# A helical minibinder against a Comamonas DsrE/DsrF family protein

A proline in the loop between a helix and a strand marks this site on the target, an intracellular sulfur oxidation protein of the DsrE/DsrF family from Comamonas. Two glutamates follow it closely, and the preceding helix carries a pair of lysines. All structures and binding effects described here were computed, and none was measured.

Target sequence: MSRPDWKTLLPALSPASRIVLHAPSPQALARARGNFKNLKAANPELEVWIVVNAQAVQAVLDQPDDLGPALAQVLLCPNTLRNNGLSAPENIQVLPMGAVEAIARMQQDGWTYIRS

Starting binder, 77 residues: SEEALRQQYLRQAESHLRTLERLLKQAGDSFPKLAEAVEKAREKVASLRKGGTVEEAGRAARVWKETAIFYAYELSQ

The binder laid its third helix across the site, with its second helix reaching the target's Pro44 and Glu45. Each round edited the template, meaning the best design so far, and was judged against it.

## The two ends of the third helix's footprint

The first round changed tyrosine 73 to isoleucine, and the variant was predicted to associate far less readily than the template. The tyrosine had covered the target's Gly68 and Pro69, whereas isoleucine reached only the proline. The binder's Ile69 also lost that proline, and its Lys40 and Trp64 stopped resting against the target's Glu45. A short, branched side chain probably could not replace a flat ring lying over this surface.

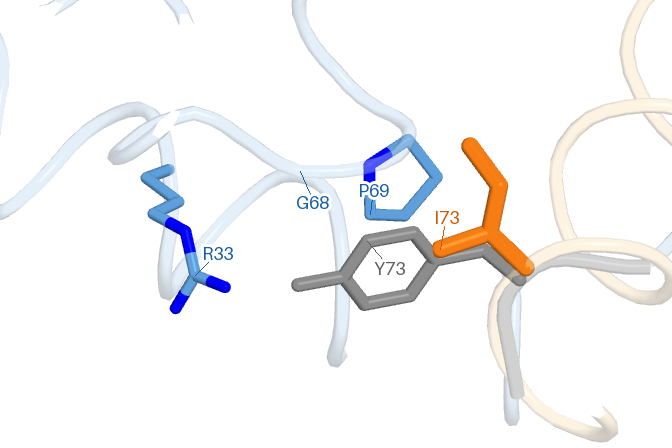
Tyrosine 73 to isoleucine near the target's Gly68 and Pro69, with the old side chain gray, the new one orange and target residues blue. In every panel, a dashed line is a polar contact in that particular model; the description keeps to bonds found in a majority of the models.

The next round combined arginine 59 to glutamate with tyrosine 73 to methionine, and the predicted result was a large loss. Arg59 had hydrogen-bonded to the backbone of the target's Pro15, Ser17 and Glu45, leaned on Ala16 and formed a salt bridge with Glu47. The variant could not be placed reliably. Charge repulsion from the target's glutamates was plausible, but the missing tyrosine ring could also have mattered.

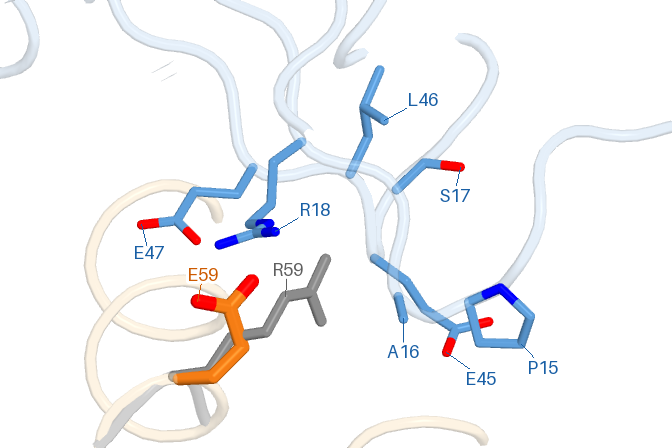
Arginine 59 to glutamate, laid onto the template's pose, near the target's Pro15, Ser17, Glu45 and Glu47.

Arginine 59 to lysine, on its own, greatly impaired modelled binding. Lysine kept the charge but only grazed the target's Pro15, Ala16, Arg18 and Glu47, and the binder's Glu66 lost its hydrogen bond to the target's Val48 backbone. The position seemed to need arginine's broad guanidinium group, which can donate hydrogen bonds to several carbonyls at once.

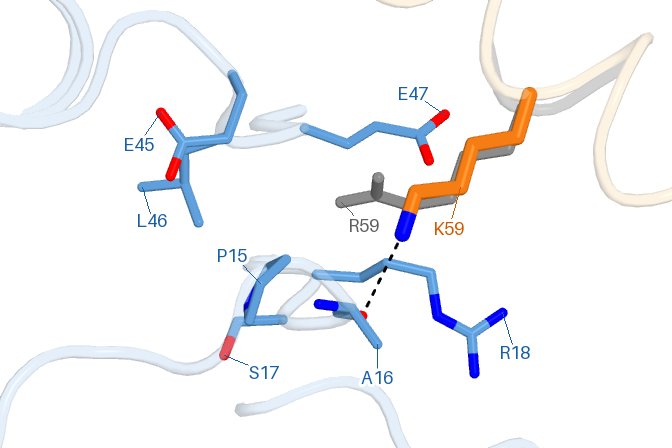
Arginine 59 to lysine beside the target's Pro15, Ala16, Arg18 and Glu47.

## The lysine-bearing helix and the proline loop

Phenylalanine 70 to glutamine gave a binder expected to be far looser than the template. The ring had lain against the target's Lys37, Lys40 and Ala41, where the hydrocarbon stems of lysines can offer a greasy surface. No dependable binding arrangement emerged with glutamine, perhaps because a polar amide suited that surface poorly.

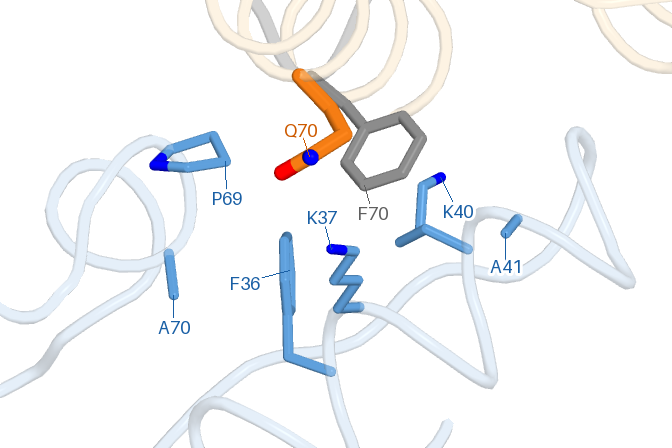
Phenylalanine 70 to glutamine, laid onto the template's pose, near the target's Lys37, Lys40 and Ala41.

Alanine 37 to asparagine made the binder bind much worse in the prediction. Asparagine kept alanine's contact with the target's Pro44 and added a hydrogen bond to the Ala41 backbone. Other polar contacts appeared too, but the binder's Lys40 lost its salt bridge to the target's Glu45, and Arg59 came away from the target's Ala16. The new bonds may have come at the price of a poorer overall fit.

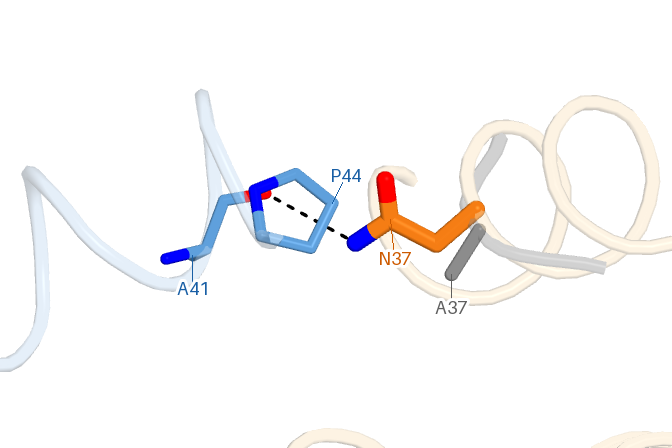
Alanine 37 to asparagine by the target's Ala41 and Pro44, with the old binder laid onto the new pose.

Tyrosine 71 to phenylalanine appeared beneficial to computed binding and was carried into the template. The tyrosine had skimmed the target's Lys40 and Ala41, and the phenylalanine skimmed Pro44 instead. The binder's Glu36 also came near the target's like-charged Glu45. These contacts did not explain the gain, though shedding the hydroxyl may have made the ring easier to bury.

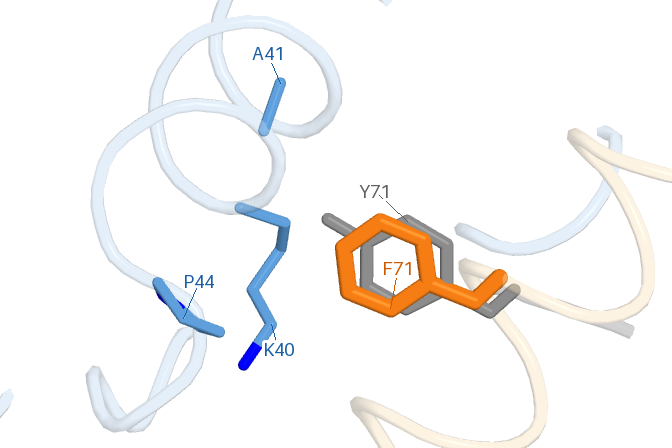
Tyrosine 71 to phenylalanine near the target's Lys40, Ala41 and Pro44.

Glutamate 66 to arginine, together with phenylalanine 70 to isoleucine, was predicted to associate much less readily. Glu66 had formed a salt bridge with the target's Lys40, hydrogen-bonded to Gln73 and the Val48 backbone, and touched Phe36. The variant had no trustworthy placement. Either a positive charge facing that lysine or the loss of the ring could have been responsible.

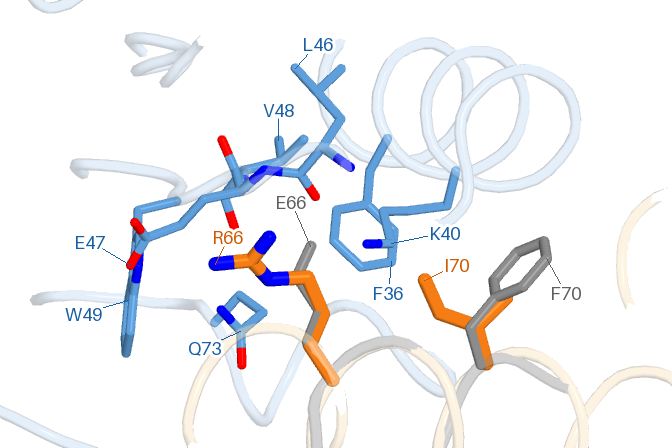
Glutamate 66 to arginine and phenylalanine 70 to isoleucine, laid onto the template's pose, near the target's Phe36, Lys40 and Gln73.

The predicted verdict on alanine 37 to methionine was essentially no change, so the template stayed. Methionine extended alanine's contact from the target's Pro44 to Glu45, and the binder's Lys33 and Phe71 settled against the proline. Meanwhile Lys33 lost its hydrogen bond to the target's Ala42 backbone, and the binder's Lys40 no longer leaned on Glu45. There was evidently room for a larger nonpolar side chain, with gains and losses perhaps cancelling.

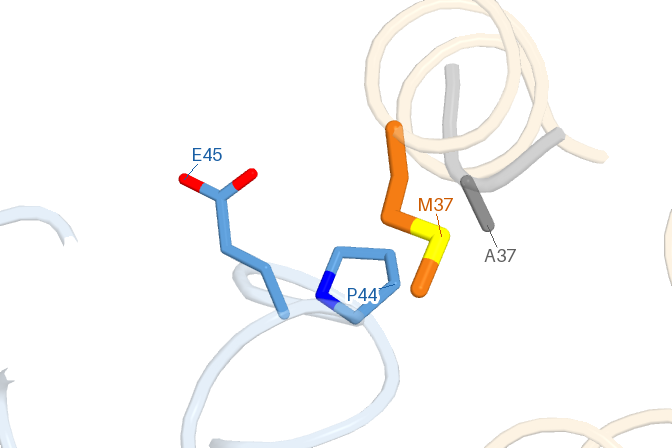
Alanine 37 to methionine beside the target's Pro44 and Glu45.

## The acidic edge and the middle of the site

Lysine 40 to arginine, paired with arginine 62 to asparagine, severely impaired modelled binding. The binder's new Arg40 touched the target's Glu45 without the former salt bridge, and Asn62 exchanged a salt bridge with Glu47 for contact with Trp49. Arg59 also lost its hold on the target's Ala16 and Ser17. Weaker pairing with the acidic edge was a likely cause, though the edits could not be separated.

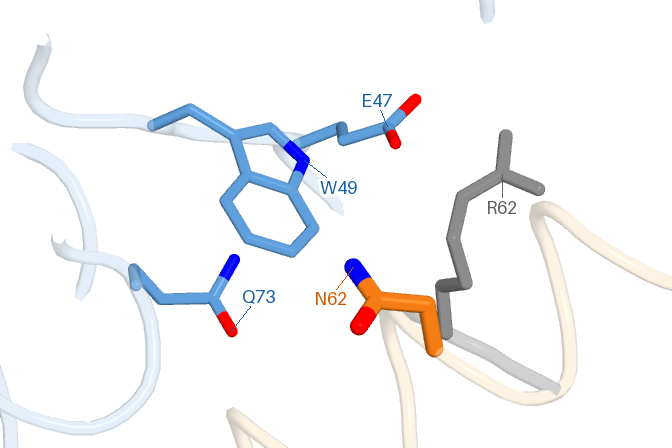
Arginine 62 to asparagine near the target's Glu47, Trp49 and Gln73.

Glutamate 66 to glycine produced a binder predicted to be tighter, and it became the template. Glycine gave up the glutamate's salt bridge and hydrogen bonds and only brushed the target's Gln73, while the binder's Phe70 gained contact with the target's Pro69. Burying a carboxylate can cost more than its bonds repay, and removing the bulk may have let the helix seat better.

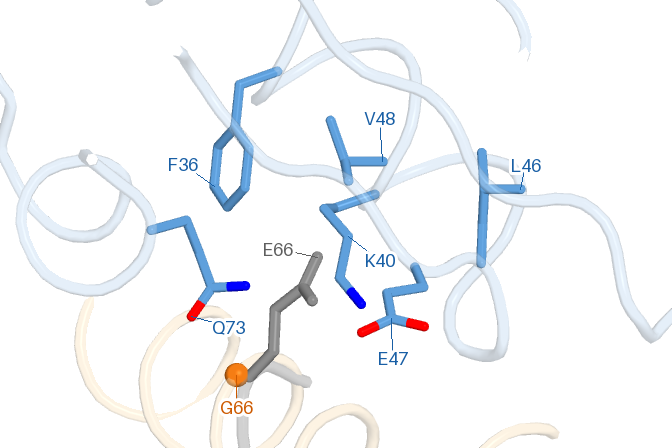
Glutamate 66 to glycine near the target's Phe36, Lys40, Val48 and Gln73.

Lysine 33 to leucine with phenylalanine 70 to methionine made predicted binding far worse. Leu33 touched the target's Ala41 in place of Ala42 and could not keep the lysine's hydrogen bond. Met70 retained the target's Lys40, Ala41 and Pro69 but lost Lys37, which paired with the binder's Glu74 instead. A flexible chain may have filled the ring's space poorly, although the leucine could have shared the blame.

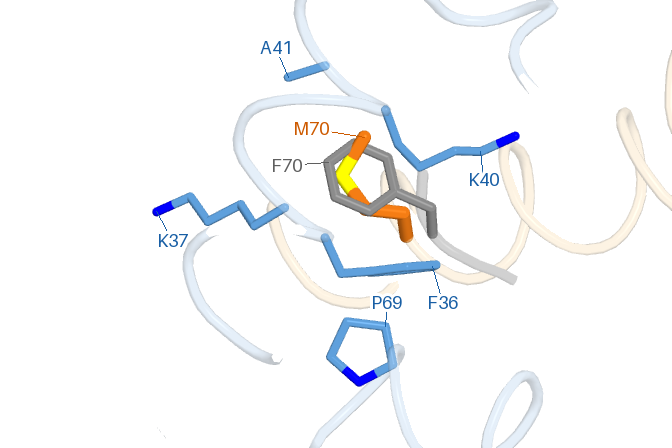
Phenylalanine 70 to methionine near the target's Lys37, Lys40, Ala41 and Pro69.

Alanine 37 to phenylalanine with glycine 66 to serine appeared favorable for computed binding, and both edits entered the template. Phe37 covered the target's Glu45 as well as Pro44, Phe71 closed onto the proline, and Ser66 made firmer contact with the target's Gln73 than glycine had. Serine is also generally kinder to a helix. Neither edit could be credited alone, especially as methionine at 37 had made similar contacts without a predicted gain.

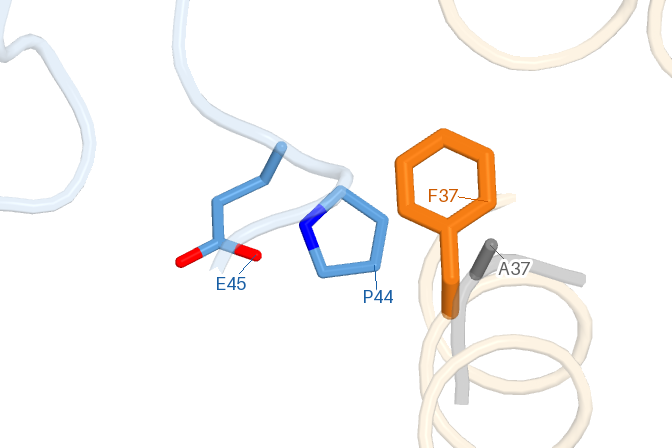
Alanine 37 to phenylalanine beside the target's Pro44 and Glu45.

With phenylalanine 70 to lysine, the binder was expected to associate far less readily. The ring had by now spanned the target's Lys37, Lys40, Ala41 and Pro69, and without it no reliable complex was found. As with glutamine, a nonpolar contact was probably lost, here with the added burden of a positive charge among lysines.

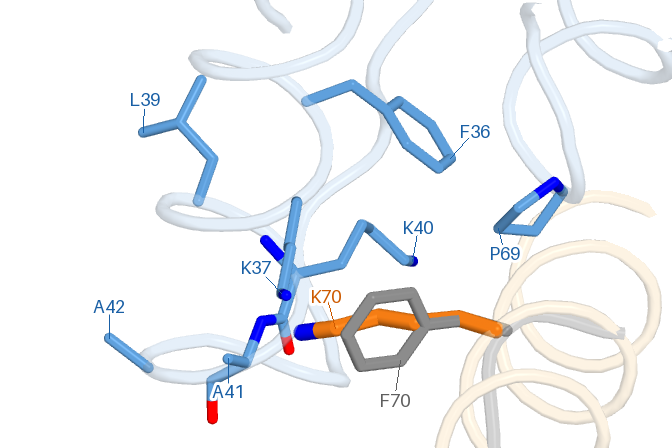
Phenylalanine 70 to lysine, laid onto the template's pose, near the target's Lys37, Lys40, Ala41 and Pro69.

Arginine 62 to asparagine with threonine 67 to tryptophan was a large predicted loss. Thr67 had nestled against the target's Pro44, hydrogen-bonding to its backbone and to the target's Lys40, while Arg62 had paired with Glu47. The variant's position on the target was uncertain. Tryptophan may have been too bulky for the threonine's niche, but the arginine was removed at the same time.

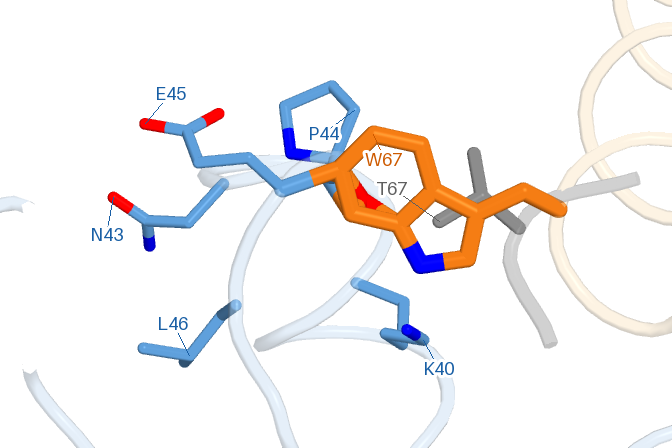
Threonine 67 to tryptophan near the target's Lys40, Pro44 and Glu45.

Serine 66 to arginine with tyrosine 73 to serine sharply impaired modelled binding. Arg66 still touched the target's Gln73, while the binder's Ser73 kept the target's Pro69 and lost Gly68. Further along, Arg59 and Val63 lost their salt bridge and packing, respectively, with the target's Glu47. Crowding at 66, the missing ring or both may have shifted the helix.

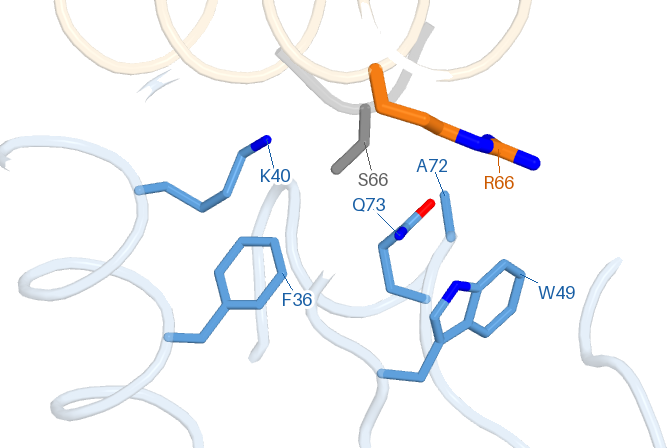
Serine 66 to arginine near the target's Phe36, Lys40 and Gln73.

## The margins of the interface

Arginine 59 to proline gave a binder predicted to be plainly looser. Proline kept no lasting contact with the target, forfeiting the arginine's backbone hydrogen bonds and its salt bridge to Glu47. This again pointed to the guanidinium group, although the contacts did not explain why the penalty was milder than for lysine on the earlier template.

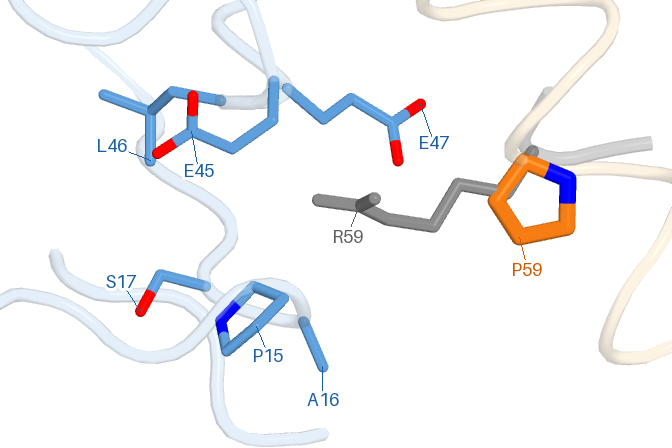
Arginine 59 to proline near the target's Pro15, Ser17, Glu45 and Glu47.

Glutamate 74 to glutamine made the binder bind no differently in the prediction, and it was not kept. Both side chains only grazed the target's Lys37, which suggested that the charge contributed little here.

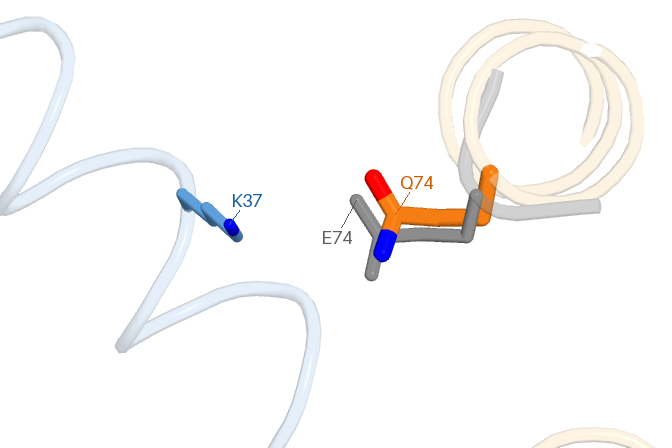
Glutamate 74 to glutamine near the target's Lys37.

Glutamate 74 to tyrosine appeared inconsequential for computed binding and left the template unchanged. The ring rested on the target's Lys37 and Pro69, where glutamate had scarcely reached the lysine. Extra contact at this rim apparently brought no net benefit.

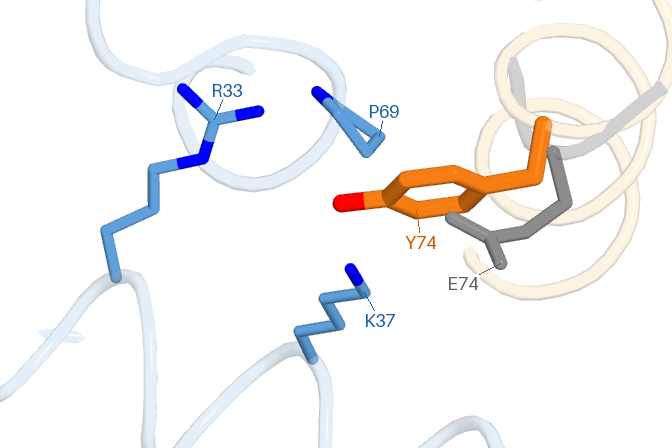
Glutamate 74 to tyrosine near the target's Arg33, Lys37 and Pro69.

## What this target wants from a binder

The best design carried tyrosine 71 to phenylalanine, alanine 37 to phenylalanine and, by way of glycine, glutamate 66 to serine. It was predicted to bind far better than the start, with a confidently modelled interface.

Final binder: SEEALRQQYLRQAESHLRTLERLLKQAGDSFPKLAEFVEKAREKVASLRKGGTVEEAGRAARVWKSTAIFFAYELSQ

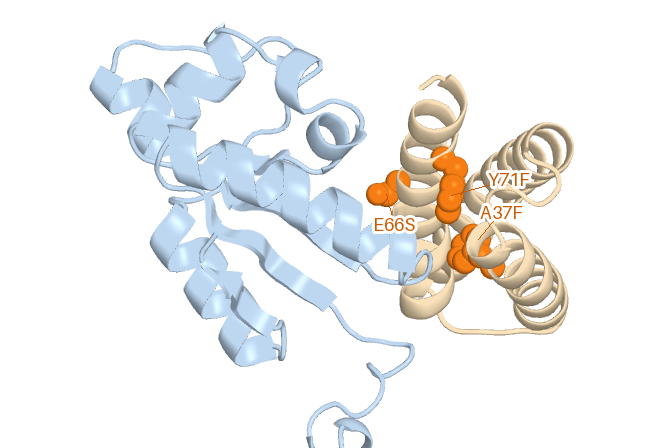
The final complex, with the target pale blue, the binder pale orange and side chains that differ from the start as orange spheres.

The predictions favored arginine at binder position 59, bonding to the target's loop backbone and Glu47, and phenylalanine at 70, lying across the target's Lys37, Lys40, Ala41 and Pro69. They also favored tyrosine at 73 over the target's Gly68 and Pro69. Every variant that replaced one of these fared worse, even with the conservative lysine at 59.

Between those anchors, the predictions favored a small, uncharged residue at 66. Around the target's Pro44 they preferred phenylalanine to tyrosine at 71, and accepted nonpolar side chains at 37 but not asparagine. The binder's Arg62 and Thr67 looked worth keeping, and arginine at 66 worth avoiding, though these were tested only in paired edits. Position 74 was tolerant. Above all, the predictions argued against trading the anchoring rings or Arg59 for something smaller, or assuming that an added salt bridge or hydrogen bond would tighten binding.